Designing a minibinder against PTS glucose transporter subunit IIA

The target, PTS glucose transporter subunit IIA from Schaalia: MTLTVHAPLTGRLYPLEVVDDPVFAHEIVGPGVAIMPATHERQHVYSPVDGTVAKMMGHAFVVVSRSGVPVLVHMGINTINLDGAGFEAIRREGDSVRAGDPLLHWTPQVALDAGLAVTVPVIILDSKTRSIDVVADYDAQVTNSDAILTVSGG

The starting binder, 68 residues long: MNEPFMALSFDEQAKRLVAKIEEMLGRPLDEEQKRALRQFLDAFLAAGGKDLEEMYARAYRLIEKINQ

Predicted starting complex, target first:
């Protein structure tokens, strides 16, 4: 069984290990990739998988795939400090979504103006019994139609 | 009595996490380490984490990795 994870926004793909934050870089939360947004104006952030919105915290969300794989998208670093500024939810916890459905609007410039990084970790939670493969090229641009990870096993 | 950890504000949760890790280490954390714990707490809660023993164990491992 293989889950395809799509990019939640347009940006440049990076390995987690280069993220300037040890929590994500050391994979304390889980394995994954990071995306640097291509632009900083108000934009959609999209669901990376078909599934159910399990968590919606202004700056971060989790979608659990139909096969039960939870995917965390964390917009920026330390952006909980913005107390929701720059984030506008479109979807709610419990909503059924497809990959590519808009979940929120984000204005990354608000985080930048506050001195915060806008890197977006995309993390596979509950990965212990699963194999994670990066399927897009690092240092390349991806969009919400591009697969970035596959998750198999479990 | 005391409010459960999950009912506290994020800032209060972060202060308690820092205090617990300092107790476990037997020494104070520097400001970089405190920022890392704050980001860890953010990510842990976003992931739906509720198990305090697991939280403390993972936070302790983070600090060990930073110190290497």
């Amino acid at each position: 069984m293989t889950l395809t994870v799509h990019a939640p926004l347009t940006g440049r793909l990076y390995p987690l290990e280069v993220v300037d934050d040890p929590v994500f870089a050391h994979e304390i939360v889980g394995p994954g990739v990071a995306i640097m947004p291509a632009t900083h104006e108000r934009q959609h952030v999209y669901s990376p998988v078909d599934g159910t919105v399990a968590k919606m915290m202004g700056h971060a969300f989790v979608v659990v795939s139909r096969s039960g794989v939870p995917v965390l998208v964390h917009m920026g670093i330390n952006t909980i400090n913005l107390d929701g500024a720059g984030f506008e939810a479109i979807r709610r916890e419990g909503d059924s979504v497809r990959a590519g459905d808009p979940l929120l609007h984000w204005t990354p410039q608000v985080a930048l103006d506050a001195g915060l990084a806008v890197t977006v970790p995309v993390i596979i939670l509950d990965s212990k019994t699963r194999s994670i493969d990066v399927v897009a090229d690092y240092d390349a641009q991806v969009t919400n139609s591009d697969a970035i990870l596959t998750v198999s096993g479990g | 009595m005391n409010e459960p950890f999950m009912a506290l504000s994020f800032d209060e949760q972060a202060k308690r996490l820092v205090a617990k890790i300092e107790e476990m280490l037997g020494r104070p954390l520097d400001e970089e380490q405190k920022r890392a714990l704050r980001q860890f707490l953010d990510a842990f809660l976003a992931a739906g984490g509720k198990d305090l023993e697991e939280m403390y164990a993972r936070a302790y491992r983070l600090i060990e990795k930073i110190n290497q």

The target site combines nonpolar residues, including Pro22, Val23, Phe24 and Ile28, with the polar His59, His74, Asn78 and Asn81. The binder meets it mainly through helices 2 and 3. Every structure and outcome here comes from prediction, and nothing has been measured. Each candidate makes substitutions in the incumbent, the best binder so far.

Q: What does p.Leu41Ala do?

A: The modelled interaction gets much stronger, and this candidate becomes the incumbent. Neither side chain at this helix 2 position keeps steady contact with the target, so contacts do not explain the gain.

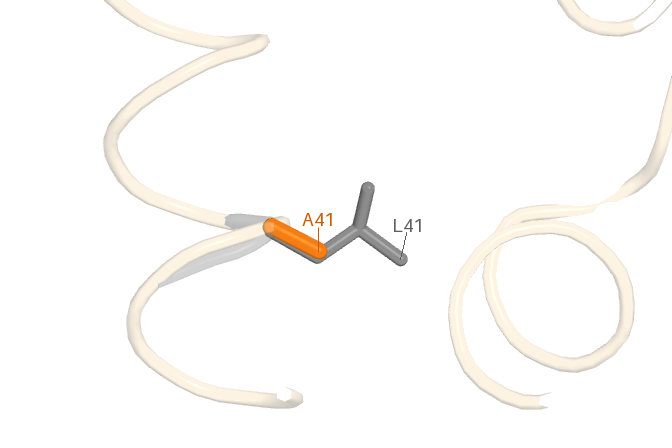
The p.Leu41Ala site, old side chain gray and new orange, with no target residue (blue in other close-ups) near enough to draw. Each close-up shows one of several predicted models, with close polar atoms joined by dashes; the text goes by what most predictions agree on, which may be fewer bonds.

Q: How do p.Phe10Ala, p.Ala43Thr and p.Arg58Glu fare together?

A: They are predicted to be strongly deleterious, and the binder cannot be placed reliably. In the incumbent, Phe10 rests on target Ile80, Ala43 meets target Phe24, and Arg58 hydrogen-bonds to the backbone of target Ile28. Losing the ring, crowding the alanine's space or removing the hydrogen-bond donor could each contribute.

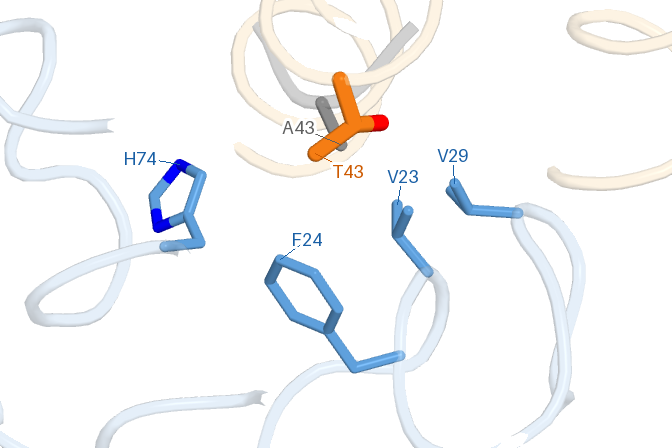
The p.Ala43Thr site with target Val23, Phe24, Val29 and His74.

Q: What about p.Ala36Gln, p.Leu45Ala and p.Leu62Phe?

A: This is expected to be a much weaker binder. Its Phe62 keeps leucine's partners, target Pro22, Val23 and Ile28, and its Gln36 presses against Pro22. However, binder Phe40 loses target Val23, and position 45 no longer grazes target Met57. Added bulk may disturb the neighbouring packing.

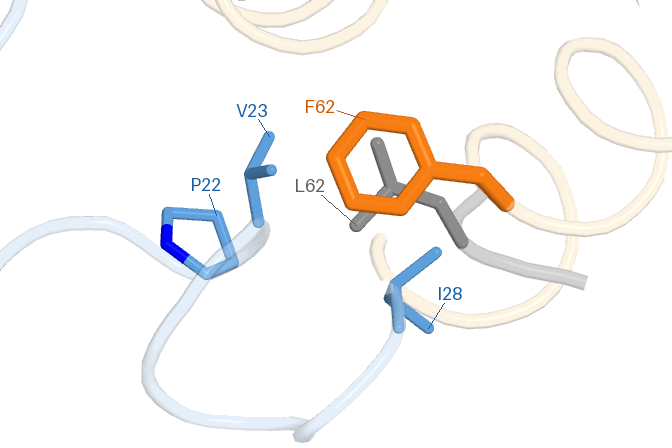
The p.Leu62Phe site with target Pro22, Val23 and Ile28.

Q: What follows from p.Gln39Phe, p.Asp42Pro and p.Ala43Gly?

A: The modelled interaction gets far weaker, with no dependable arrangement. The incumbent's Gln39 hydrogen-bonds to the backbone of target Asn78, and its Asp42 to target His59 and His74. The replacement side chains cannot form these bonds, and proline and glycine may also destabilize helix 2.

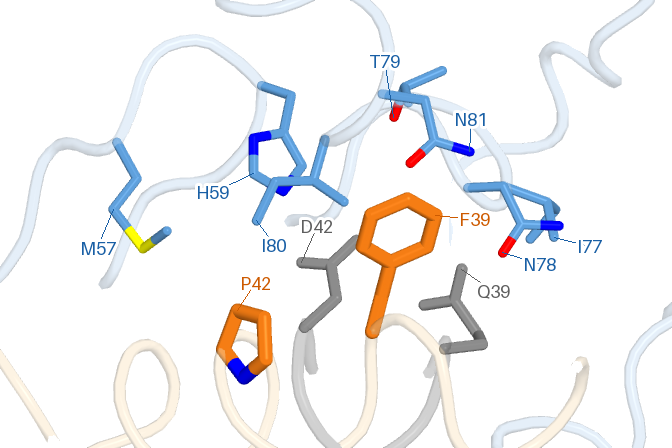
The p.Gln39Phe and p.Asp42Pro substitutions laid onto the incumbent's pose, near target His59, Asn78 and Ile80.

Q: And p.Phe40Lys, p.Asp42Lys and p.Lys65Ala?

A: A much weaker binder is expected, and its placement is uncertain. One new lysine replaces a ring lying against nonpolar target Val23 and Ile28, while the other reverses the charge beside the target histidines. Alanine also removes the long side chain that reaches target His26 and Ile28.

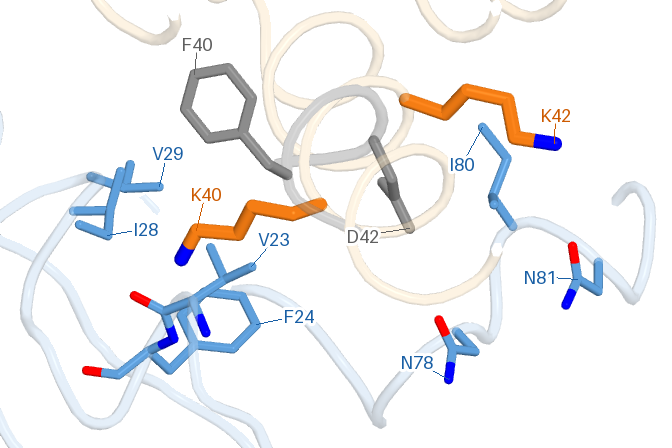
The p.Phe40Lys and p.Asp42Lys substitutions laid onto the incumbent's pose, near target Val23, Ile28 and Ile80.

Q: What comes of p.Ala36Ser, p.Gln39Glu and p.Asp42Glu?

A: The set is predicted to be highly deleterious. Binder Glu42 keeps the hydrogen bond to target His59 but loses His74. Binder Glu39 picks up that histidine, yet sits near target Asp21, which probably repels it. Binder Arg38 loses its bond to target Asn81, and gains elsewhere, including a salt bridge from binder Glu54 to target Lys128, do not compensate.

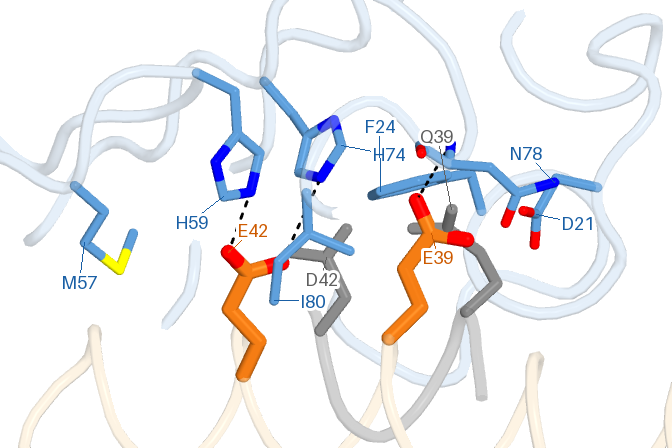
The p.Gln39Glu and p.Asp42Glu sites with target Asp21, His59 and His74.

Q: How do p.Ser9Thr, p.Ala46Val and p.Arg58Leu fare?

A: They are predicted to be beneficial, and all three join the incumbent. Binder Val46 settles against target Met57 and Ala60, which alanine only brushes. Binder Leu58 trades arginine's backbone hydrogen bond for nonpolar contact with target Ile28, while loop position 9 has no lasting partner. Better hydrophobic packing is a plausible cause, though no substitution is isolated.

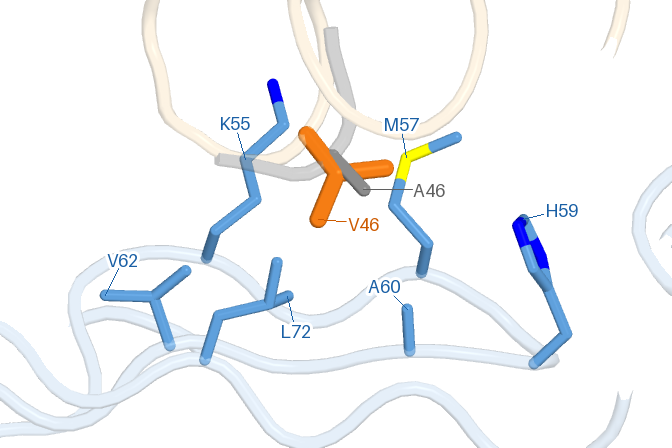
The p.Ala46Val site with target Met57, Ala60, Val62 and Leu72.

Q: What happens with p.Arg35Glu, p.Phe40Arg and p.Asp42Tyr?

A: The modelled interaction gets much weaker, leaving the new contacts uncertain. Binder Arg35 only skims target Asn78, so likelier causes are a charge facing target Val23 and Ile28, or a bulky ring replacing the aspartate beside the target histidines.

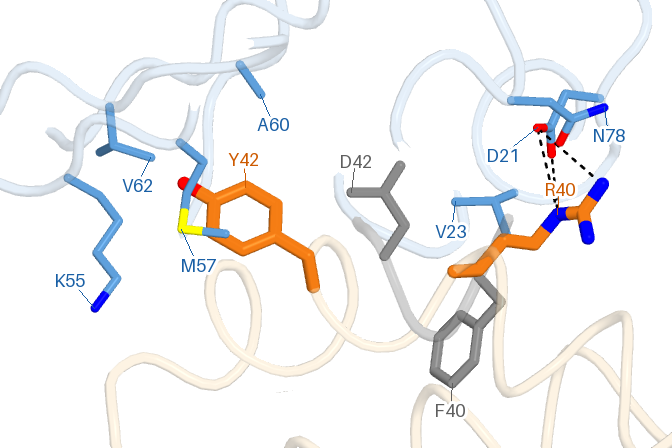
The p.Asp42Tyr and p.Phe40Arg sites with target Asp21, Val23, Met57 and Ala60.

Q: What about p.Phe10Tyr, p.Asp42Ala and p.Leu58Met?

A: This candidate is expected to be a far weaker binder. Its Tyr10 and Met58 retain target Ile80 and Ile28, respectively. Its Ala42 still touches Ile80 but cannot hydrogen-bond to either target histidine, which may be the main cost. Neighbouring contacts with target Asn81, Asn78 and Phe24 also lapse.

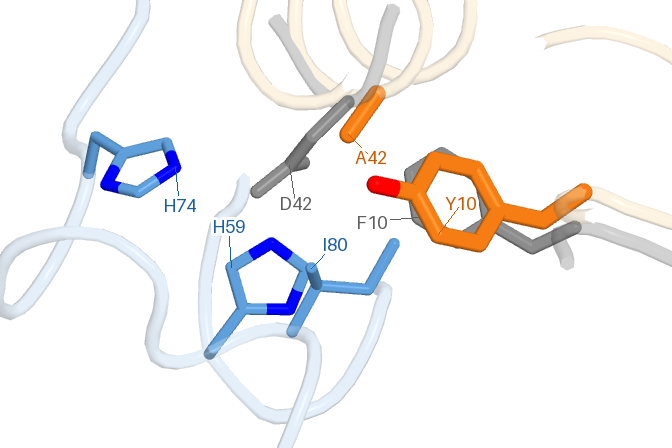
The p.Asp42Ala and p.Phe10Tyr sites with target His59, His74 and Ile80.

Q: What does p.Ala36Leu do alone?

A: It is predicted to be strongly deleterious. Leucine leans on target Pro22, which alanine hardly reaches, but binder Gln39 loses the hydrogen bond to target His74 that it has in the current incumbent. The larger side chain may nudge helix 2 out of position.

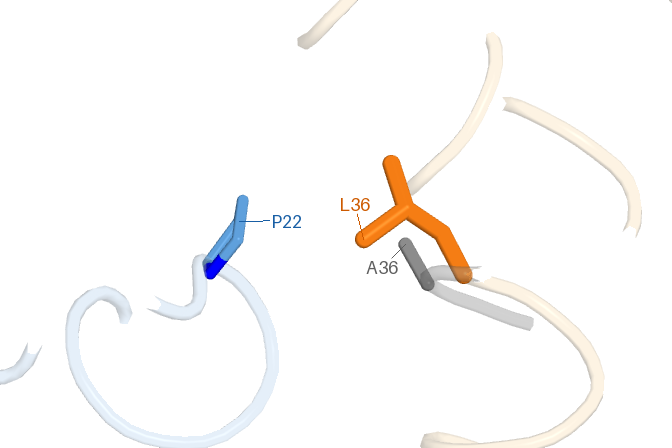
The p.Ala36Leu site with target Pro22.

Q: What comes of p.Phe10Tyr, p.Asp42Asn and p.Leu58Ile?

A: A far weaker binder is expected, with no trustworthy pose. Asparagine resembles aspartate in size but lacks its charge, suggesting that shape alone may not satisfy target His59 and His74. The substitutions facing target Ile80 and Ile28 could also contribute.

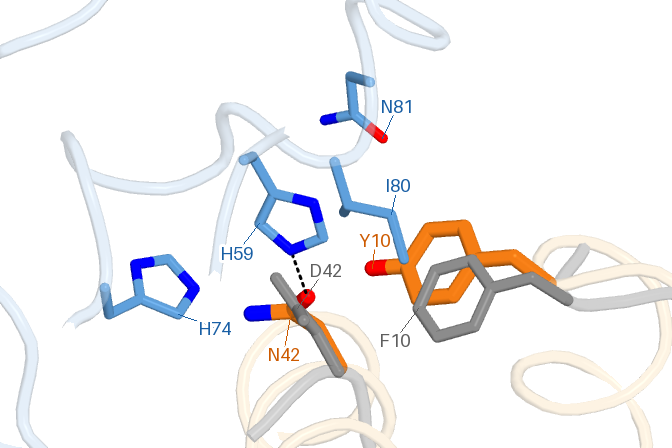
The p.Asp42Asn and p.Phe10Tyr sites with target His59, His74, Ile80 and Asn81.

Q: And p.Arg38Ile, p.Asp42Glu and p.Leu58Val?

A: The modelled interaction weakens sharply, and the geometry is unresolved. Isoleucine cannot reproduce arginine's hydrogen bond to target Asn81, and valine has less reach toward target Ile28. Glutamate preserves the charge at binder position 42 but may be too long to engage both target histidines.

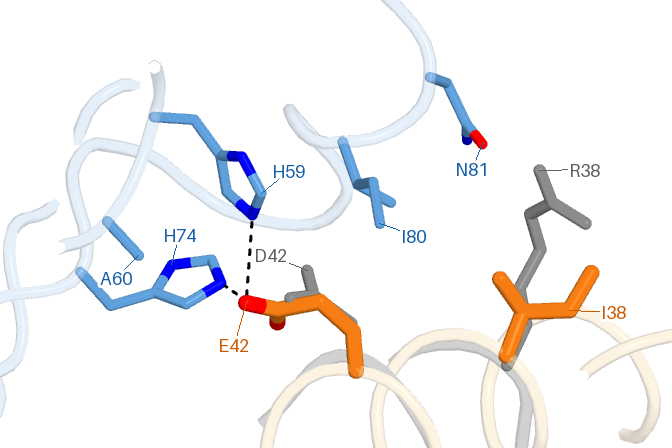
The p.Asp42Glu and p.Arg38Ile sites with target His59, His74 and Asn81.

Q: How do p.Arg35His, p.Asp42His and p.Ala47Phe fare?

A: Together they are predicted to be highly deleterious, and no clear binding mode emerges. The carboxylate serving the target histidines is gone, and a large ring may not fit where alanine meets target Leu125.

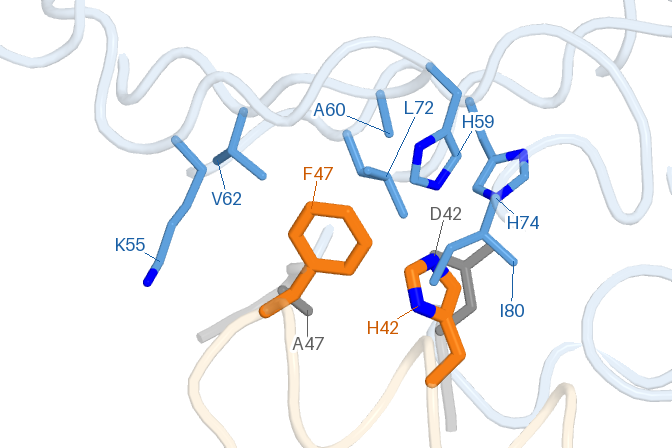
The p.Asp42His and p.Ala47Phe sites with target His59, Val62, Leu72 and His74.

Q: What follows from p.Gln39Arg, p.Ala43Gly and p.Leu62Ala?

A: This is expected to be a much weaker binder, of uncertain orientation. Arginine may not match glutamine's hydrogen bonds to target His74 and the Asn78 backbone. The other substitutions remove carbon that covers target Phe24 and Val29 from position 43, and target Pro22, Val23 and Ile28 from position 62.

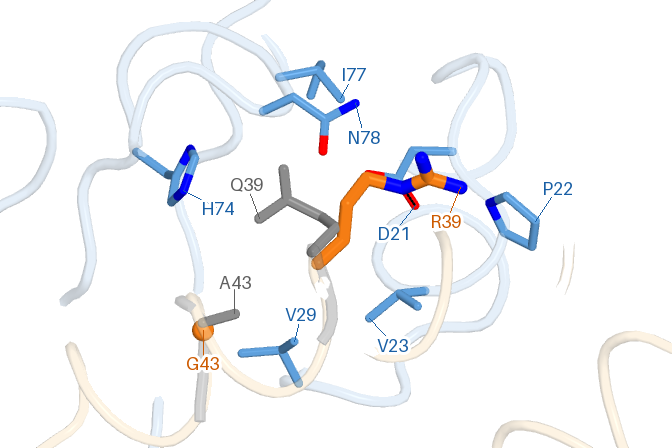
The p.Gln39Arg and p.Ala43Gly sites with target Asp21, Val29, His74 and Asn78.

Q: What happens with p.Ala43Phe, p.Leu62Ala and p.Ile66Lys?

A: The modelled interaction gets far weaker. Binder Phe43 reaches target Leu72, His74 and Pro121 but leaves Phe24. Binder Lys66 swaps contact with target Pro22 for a salt bridge to Asp21, and binder Ala62 retains only target Ile28. The new contacts apparently cannot repay the packing lost from target Pro22 through Phe24.

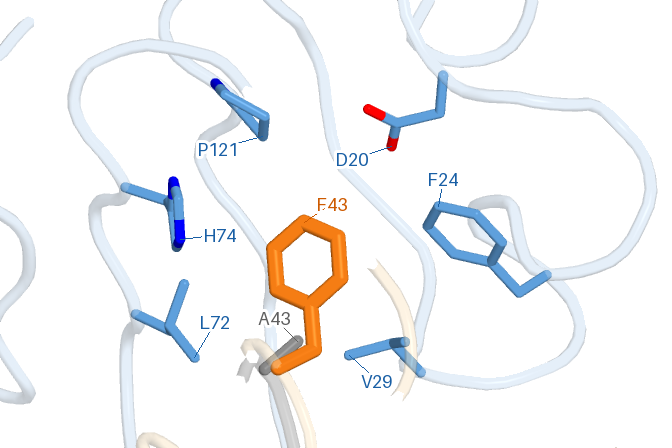
The p.Ala43Phe site with target Phe24, Val29, Leu72, His74 and Pro121.

Q: What about p.Ala14Val, p.Leu29Ala and p.Gln33Glu?

A: This candidate is expected to be a stronger binder and becomes the incumbent. These positions, in helix 1, a loop and helix 2, make no steady target contact before or after. Binder Phe40 gains target Val29, while binder Gln39 loses packing against target Asn78 but keeps its hydrogen bond there. Any effect is probably indirect, perhaps through how the helices settle together.

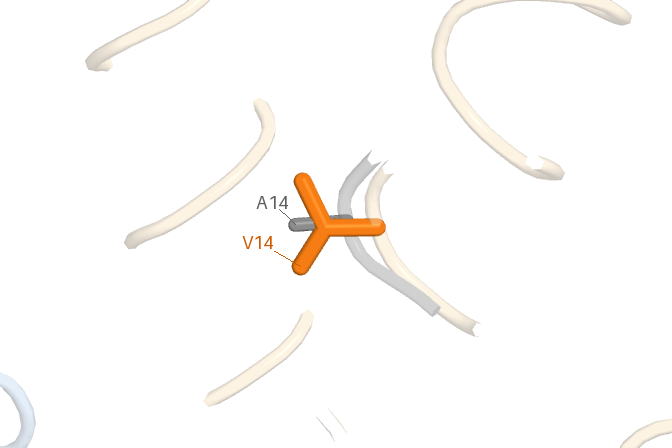
The p.Ala14Val site, with no target residue near enough to draw.

Q: What does p.Ala47Val do?

A: It is predicted to be strongly deleterious. Valine touches target Leu125 as alanine does, but binder Phe40 loses target Val23 and Val29, and binder Ala43 loses target Phe24. The branched side chain may prop helix 2 away from the surface.

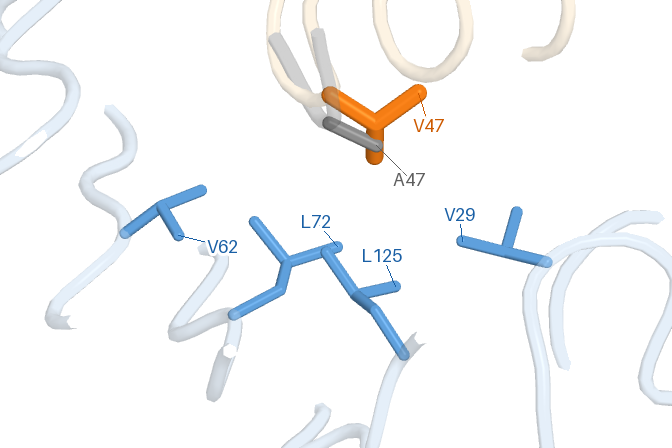
The p.Ala47Val site with target Val29, Val62, Leu72 and Leu125.

The best design carries p.Ser9Thr, p.Ala14Val, p.Leu29Ala, p.Gln33Glu, p.Leu41Ala, p.Ala46Val and p.Arg58Leu. It is expected to be a much stronger binder than the starting design, and its interface is predicted with confidence.

Its sequence: MNEPFMALTFDEQVKRLVAKIEEMLGRPADEEEKRALRQFADAFLVAGGKDLEEMYALAYRLIEKINQ

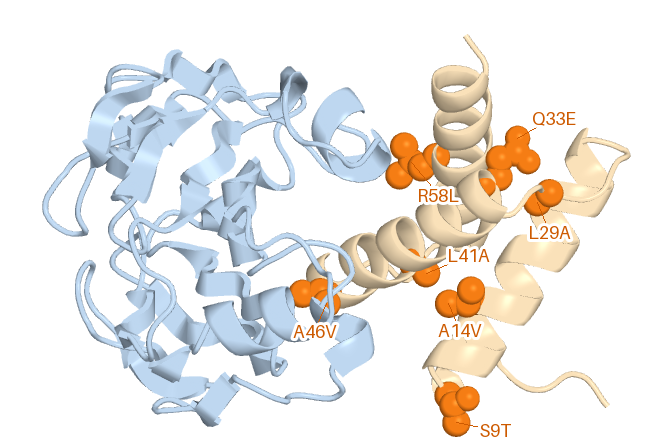
The whole final complex, target pale blue and binder pale orange, with side chains that differ from the start as orange spheres.

The predictions favor a binder whose helix 2 sets precise hydrogen bonds amid nonpolar packing. Its Asp42 engages target His59 and His74, its Gln39 bonds to target His74 and the Asn78 backbone, and its Arg38 to target Asn81. Every candidate replacing Asp42 fares much worse, although each carries other substitutions too.

Around these, the models favor hydrophobic binder residues: Phe40, Leu62 and Ile66 over the target patch around Pro22, Val23 and Ile28; Phe10 on target Ile80; and Val46 against target Met57 and Ala60. Alanine is preferred at binder positions 36, 41 and 47, each tested alone, and probably at 43. The predictions argue against enlarging those alanines, putting charge at position 40, or giving up established packing and hydrogen bonds for new contacts elsewhere.